The starting design is a 77-residue minibinder directed at HypA, a hydrogenase maturation factor from Myxococcia.

Target: MHEASIAAGIIDRLLEHPQLAGRRIRVVRLKVGRLSTVVPENLEFVFGAIAAGTRVEGARLEIEVVPARAVCLACGHAFEIEDPIFLCPACAAGRLRLESGRELSLESVETED

Starting design: RKRIEINISIQMRKLYKSPKILIFILAQEIEEGYEMVEEFMKENGLKNWKELYEFLDKNEDEADDLLEELEEIVDKQ

Predicted structure:
Amino acid sequence: MHEASIAAGIIDRLLEHPQLAGRRIRVVRLKVGRLSTVVPENLEFVFGAIAAGTRVEGARLEIEVVPARAVCLACGHAFEIEDPIFLCPACAAGRLRLESGRELSLESVETED
Amino acid sequence: RKRIEINISIQMRKLYKSPKILIFILAQEIEEGYEMVEEFMKENGLKNWKELYEFLDKNEDEADDLLEELEEIVDKQ
């Protein structure tokens, strides 16, 4: 369900994008933040299923998973958030500023000539 | 083949599966969001953020209530 909604949204954006009109799409490049909890293999599978019968059919999905990085607002310690522990490892404070890990973006595509 | 740069961010707030993750995201994004969560902690006798996250894992109804409160603030801003 989660990955299917994401895949459908991406394919809708690809099919409506003016620069891609009428073009066969061969590669789709995404950034996906760790906090999305997206499983890349699941996203790839449902993407392939939803793309069938469209100009995106058969396209390779390239996923960059972006780590969740934060800065502690109490002590200034910068760290990567581990599975899903939202506490500063240096001082145990819960007030953090998130620097990355929420991304969901369509970066680029490759089309056929 | 031709490479075309798109660079579109997709807003997926409603697609997060975990109330705990979304509470964290909203708390750090909302003006006074951390103050709201800390008031919730006080009301529930939670002494620190470790106790908060353990509480949220075990108390789905209360986690949903806190999430709704935070979402109402986002919707008004």

The binder's extended N-terminal segment pairs, backbone to backbone, with the target strand from L104 to T111. Its first and third helices cover a hydrophobic patch around target F86, with F24 of the first helix in the middle, while its second helix faces target R95. All structures and effects described here come from computation, with no experiment behind them. Each variant is compared with the working design, the best so far, which at first is the starting design.

The first variant combines R1Y, K20R and E29R. Binder R1 forms a salt bridge with target E110 but lies near target R26 and R60, K20 rests on target F86, and E29 pairs with target R102. The predicted effect is neutral, and the working design stays. Y1 hydrogen-bonds to target R26 and R20 to the backbone of target P84, which may offset the lost salt bridges and the positive charge now facing target R102.

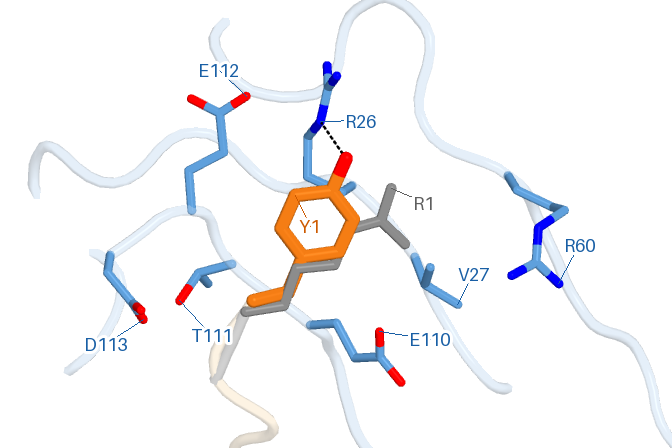
R1Y near target R26, E110 and E112, with the old side chain gray, the new one orange and target residues blue. Throughout, dashed lines are the polar contacts of just the one model drawn; the text follows the consensus of the predictions, so the two can differ.

R1Q alone removes the charge that sits between target E110 and R26. Predicted binding is about the same. Q1 lies against target R26 and T111, so the arginine's attraction and repulsion may have roughly cancelled.

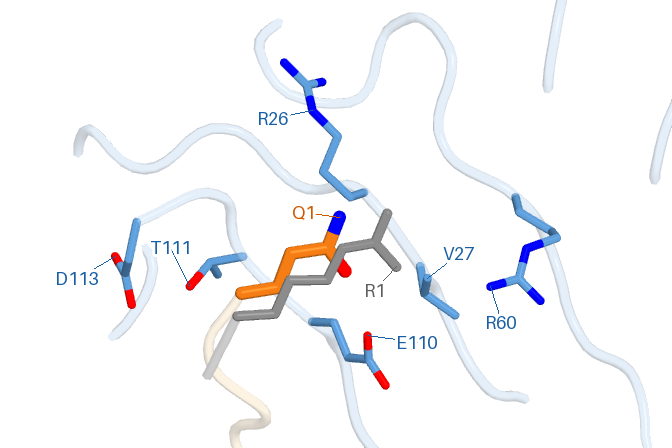
R1Q beside target R26, E110 and T111.

Next come I10V, L15R and Y34R. Binder I10 touches target L104, L15 meets target H2 and S5, and Y34 lies along target R95 while hydrogen-bonding to the backbone of L96. This variant is predicted to bind far worse. V10 keeps its contacts, but R15 only grazes target H2, and R34 gives up the hydrogen bond and brings a positive charge to target R95. The arginines are the likelier culprits, though neither is tested alone.

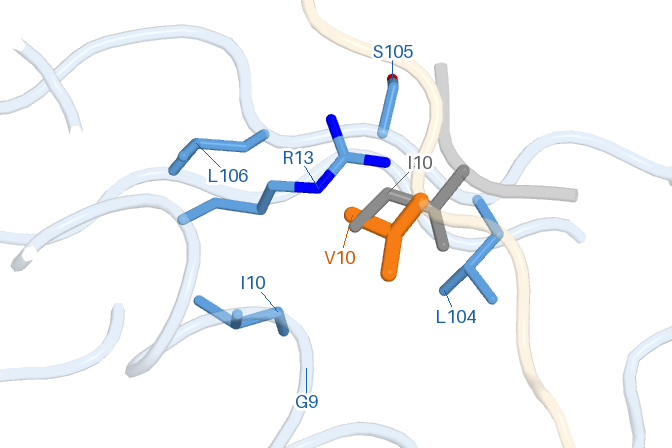
I10V among target I10, L104 and L106.

R1G removes the side chain that reaches target R26 and E110. The predicted effect is again neutral. G1 makes only glancing contact, which suggests that this terminal side chain contributes little overall.

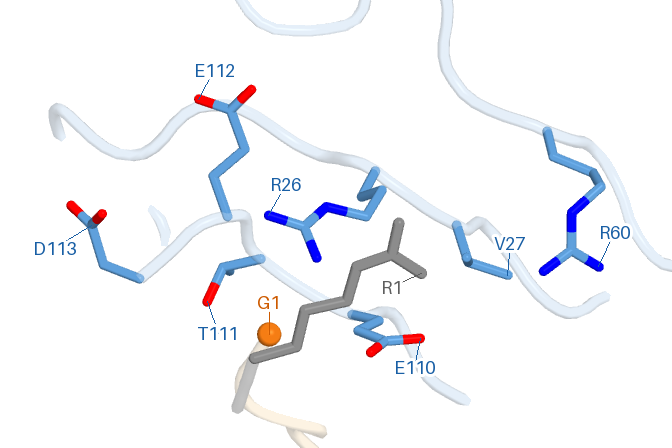
R1G near target R26, T111 and D113.

K20Y, F24L and Y53F alter residues that all touch target F86, with F24 also reaching target I81, L96 and L98, and Y53 reaching L87. The predicted effect is strongly negative. All the new side chains merely brush the target. Leucine may be too small to fill the aromatic ring's place, but the blame cannot be divided among the mutations.

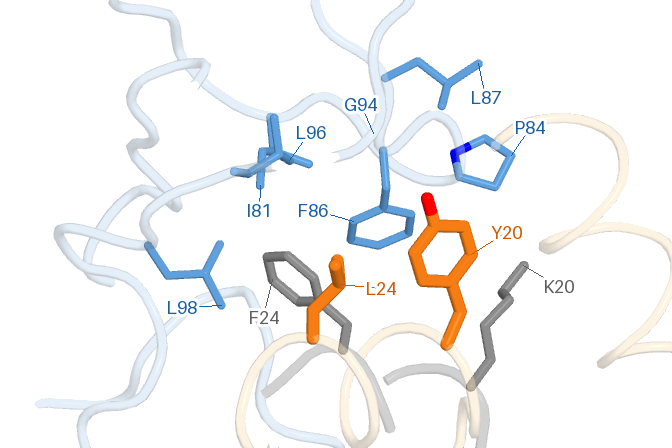
F24L and K20Y at target I81, F86, L96 and L98.

I25V trims a side chain that leans on target R102. Predicted binding hardly changes. Valine still reaches that arginine, so the extra methyl group appears dispensable.

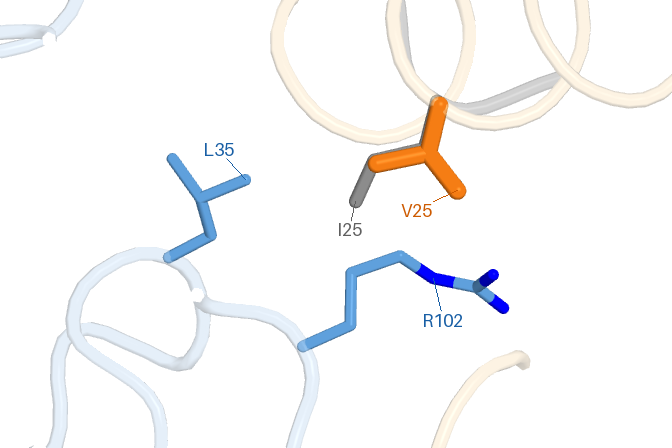
I25V beside target L35 and R102.

I8K, I10L and Q28N follow. Binder I8 and I10 pair with the backbone of target L106 and L104, while Q28 touches target L98 and hydrogen-bonds to its backbone. The variant is predicted to bind worse. The strand pairing survives, but K8 sits near the positive target R13. The shorter N28 switches to target L96, and binder Y34 loses its hydrogen bond there. Either disturbance could contribute.

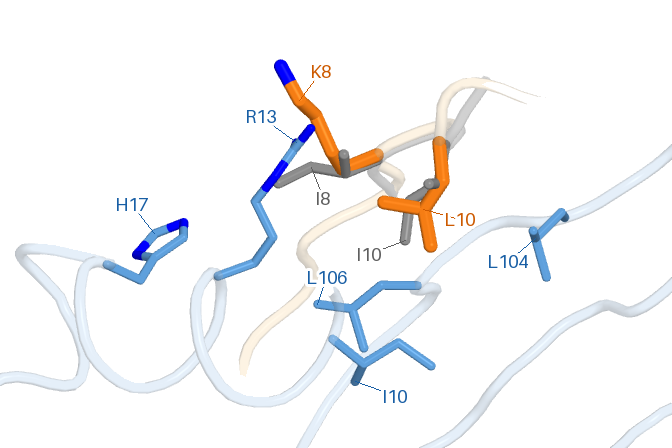
I8K and I10L near target R13, L104 and L106.

N7Y replaces a residue whose backbone bonds to target L106 and E107. The predicted effect is neutral. Y7 has only a loose association with them, but binder I6 and I8 gain hydrophobic contacts that may compensate.

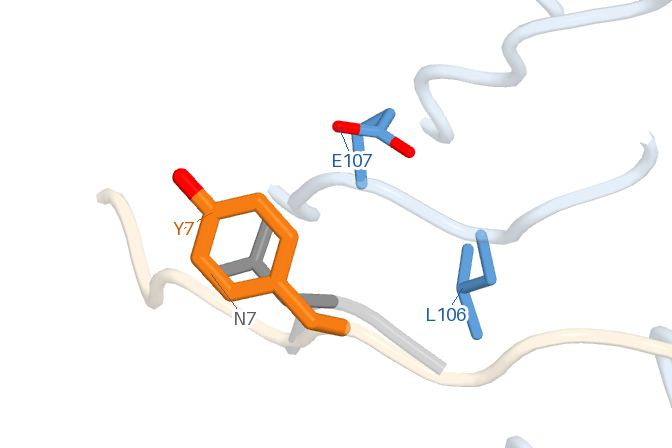
N7Y beside target L106 and E107.

Another variant joins I4V, I21D and F24M. Binder I4 touches target Q19 and L20, I21 lies on target F86, and F24 spans the patch beside it. It is predicted to bind far worse. V4 preserves its contacts, whereas D21 leaves target F86 and M24 retains only that residue. A carboxylate is costly to bury against a hydrophobic surface, which may compound the loss of the ring.

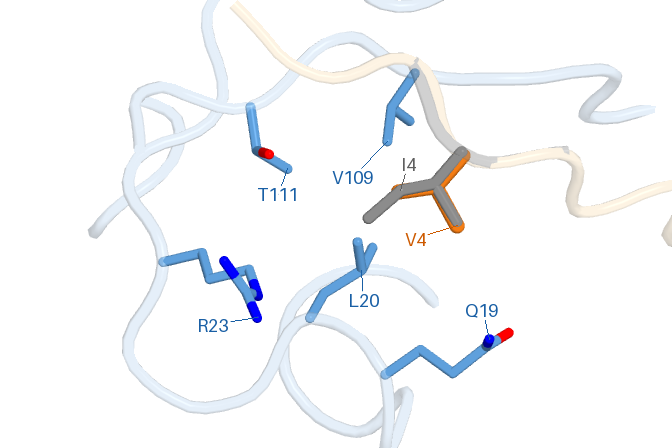
I4V among target Q19, L20 and V109.

I6Q, Q28Y and E29V change both the extended segment and the first helix. Binder I6 nestles among target H17, L106 and S108, Q28 bonds to the backbone of target L98, and E29 pairs with target R102. The predicted effect is strongly negative. The model cannot place this binder reliably, so there are no new contacts to explain the result.

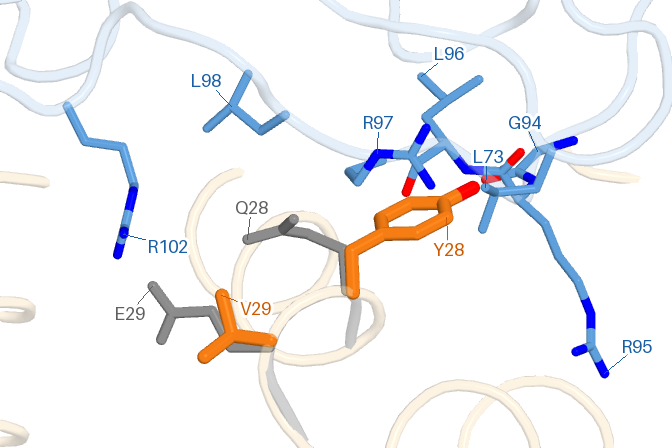
Q28Y and E29V, laid onto the earlier design's pose, near target L96, L98 and R102.

F24M now appears alone, replacing the ring that lies among target I81, F86, L96 and L98. The variant is predicted to bind worse. Methionine keeps target F86 and L98 and reaches L35, but lets go of I81 and L96. Hydrophobicity alone seems insufficient here: a broad, rigid ring probably fills the patch better than a flexible chain.

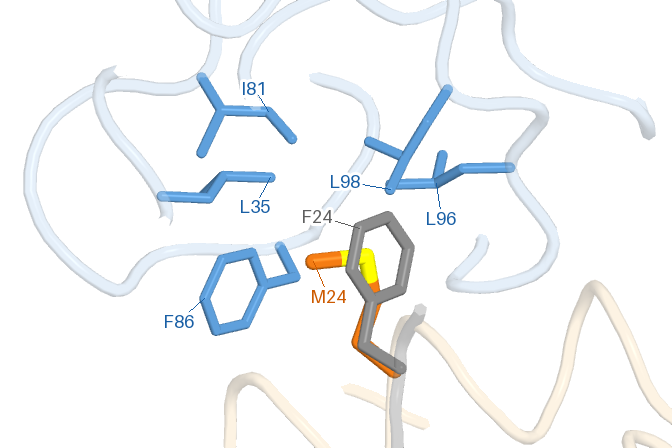
F24M among target L35, I81, F86, L96 and L98.

I21A, E35R and E38D alter a contact with target F86 and the salt bridges to target R95. The predicted effect is negative. A21 still touches target F86 and D38 keeps its bridge, but R35 has no lasting partner and binder K20 slips off the patch. Both the charge reversal and the thinner hydrophobic cover are plausible causes.

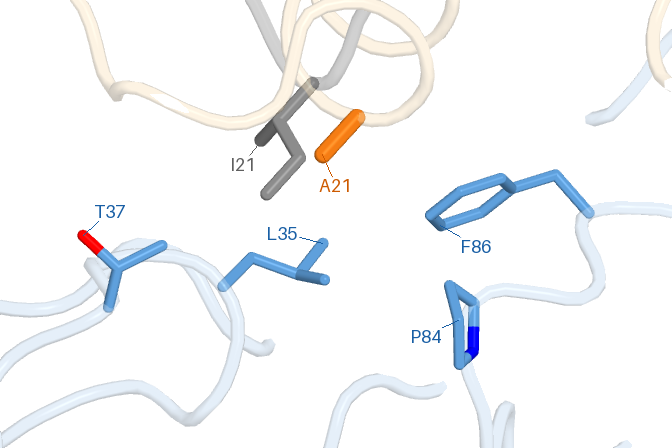
I21A near target P84 and F86.

I8P changes a residue paired with the backbone of target L106. Predicted binding stays about level. Proline has no amide hydrogen to donate, and the pairing there is lost, but its ring meets target R13 and binder I6 gains contact with target L20 and V109. The middle of the strand seems able to trade hydrogen bonds for packing.

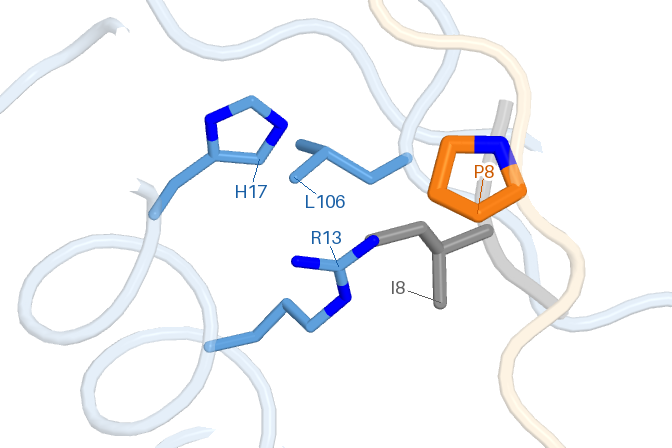
P8, introduced by I8P, near target R13, H17 and L106.

E29Y replaces the glutamate paired with target R102. This variant is predicted to bind worse. Tyrosine still lies against the arginine and hydrogen-bonds to it, but without a complementary charge. That could matter, yet E29R was tolerated alongside other mutations, so the lost salt bridge is at most a partial explanation.

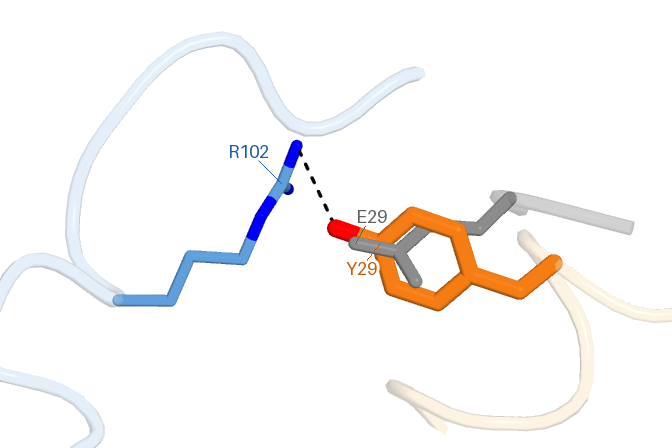
E29Y beside target R102.

I10L, Q11M and W49Y come together. Binder I10 pairs with and touches target L104, Q11 has no persistent partner, and W49 rests on target G94. The predicted effect is positive, and all three mutations enter the working design. L10 keeps target L104 and also reaches target I10, Y49 stays on target G94, and M11 remains unengaged. Binder L15 gains contact with target I6. Closer hydrophobic packing may help, but no mutation is isolated, and I10L also appeared in a variant predicted to bind worse.

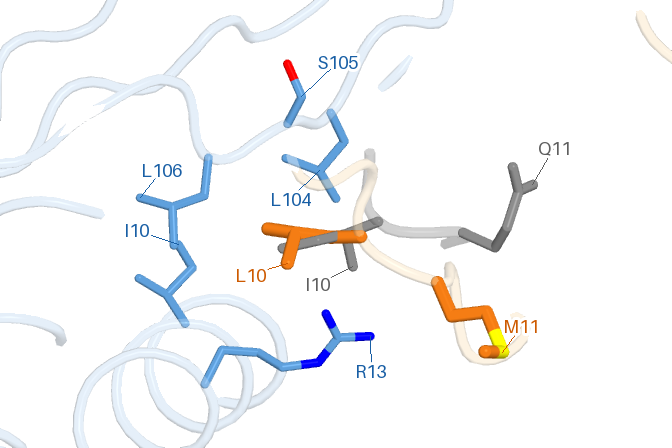
I10L and Q11M near target I10, R13 and L104.

R3F, Q28W and K50Y each introduce an aromatic ring. Binder R3 lies by target R29 and E110, Q28 bonds to the backbone of target L98, and K50 touches target L87. The variant is predicted to bind worse than the working design. F3 shifts to target S108 and Y50 stays on target L87, while W28 turns toward target L73 and R97. Losing the glutamine's hydrogen bond is a possible cause, since the asparagine tried earlier also lost hold of target L98.

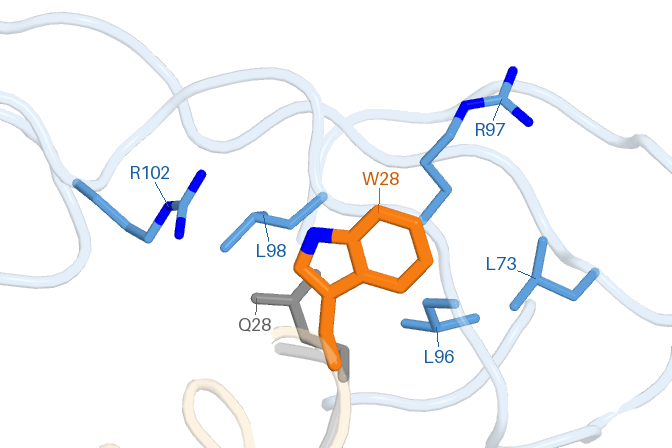
Q28W among target L73, R97 and L98.

N7D adds a charge where the binder pairs with target L106 and E107. The predicted effect is neutral. The backbone bonds persist, and the nearness of the negative target E107 seems to cost little, perhaps because water screens the charges.

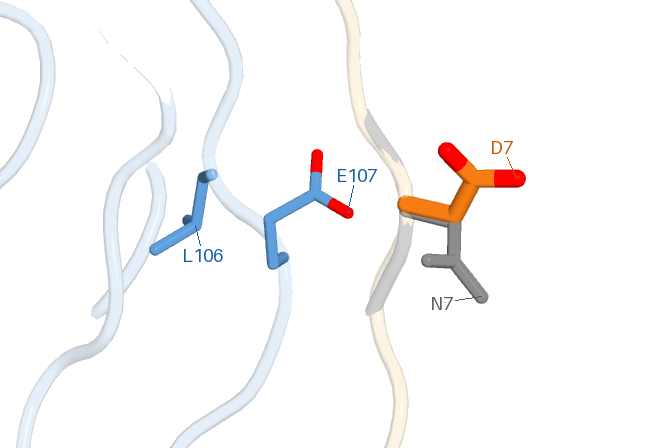
N7D beside target L106 and E107.

S9D changes a residue that only skims target L104 and S105. The variant is predicted to bind better and becomes the working design. D9 itself is still scarcely in contact, but binder L10 now touches target S105, and M11 both lies against target L104 and bonds to its backbone. The gain belongs to this mutation and is probably indirect, with aspartate favoring a local shape that extends the pairing.

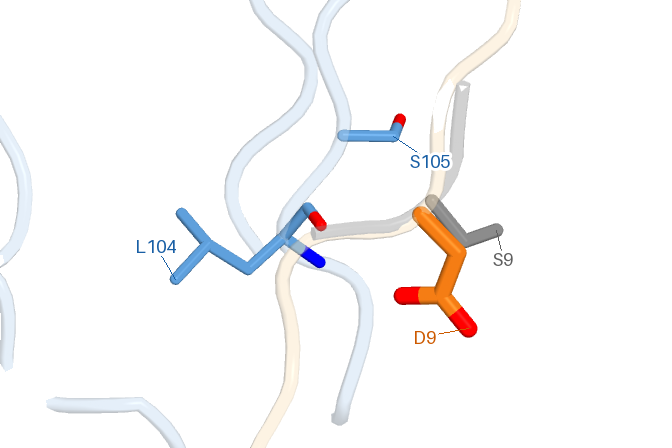
S9D near target L104 and S105.

N7Q, L10R and E35D alter the pairing with target L106 and E107, the leucine among target I10, R13, L104 and S105, and a salt bridge to target R95. The predicted effect is strongly negative. D35 keeps its bridge, but Q7 and R10 disengage, and binder I8 and M11 lose their backbone bonds. Since position 7 tolerated other mutations, the likeliest cause is an arginine forced into a largely hydrophobic site next to target R13.

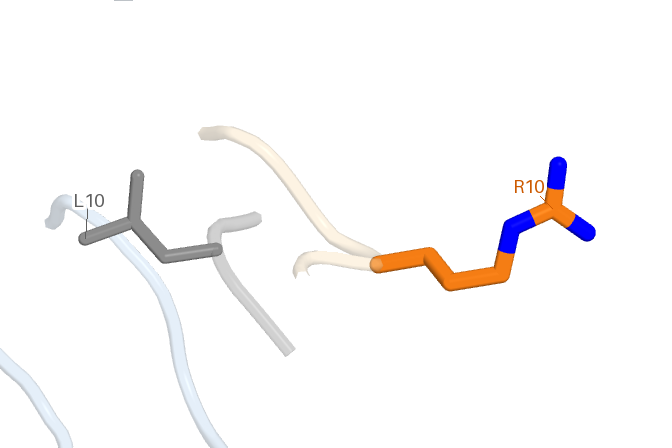
L10R, with the old binder laid onto the new pose and no target residue close enough to be drawn.

The best design overall carries S9D, I10L, Q11M and W49Y. It is predicted to bind better than the starting design, and its interface is modelled with confidence.

Final design: RKRIEINIDLMMRKLYKSPKILIFILAQEIEEGYEMVEEFMKENGLKNYKELYEFLDKNEDEADDLLEELEEIVDKQ

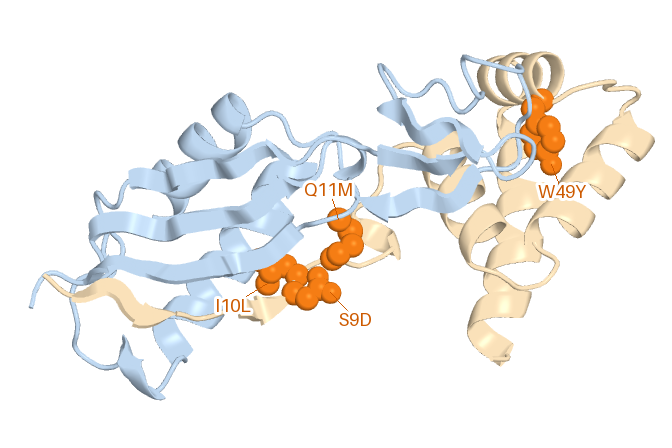
The final complex, with the target pale blue, the binder pale orange and the side chains that differ from the start as orange spheres.

For this target, the predictions favor a binder that pairs along the strand from L104 to T111 while covering the patch around F86. On the strand side, they favor aliphatic residues at binder positions 4, 6 and 10, and aspartate at 9, which appears to draw M11 against target L104. On the patch, the clearest preference is for phenylalanine at binder position 24, flanked by a hydrophobic residue at 21 and by Y53.

Around that core, the predictions lean toward keeping binder Q28 and Y34 for their hydrogen bonds to the target backbone, and acidic residues at 29, 35 and 38 facing target R102 and R95, although most of this evidence comes from combined mutations. Binder positions 1, 7 and 25 tolerate the single mutations tried, and position 8 accepts proline. The changes to avoid are replacing the ring at 24 with leucine or methionine, placing tyrosine at 29, putting charges into the hydrophobic sites at 10 and 21, and bringing positive side chains up to target R13 or R95.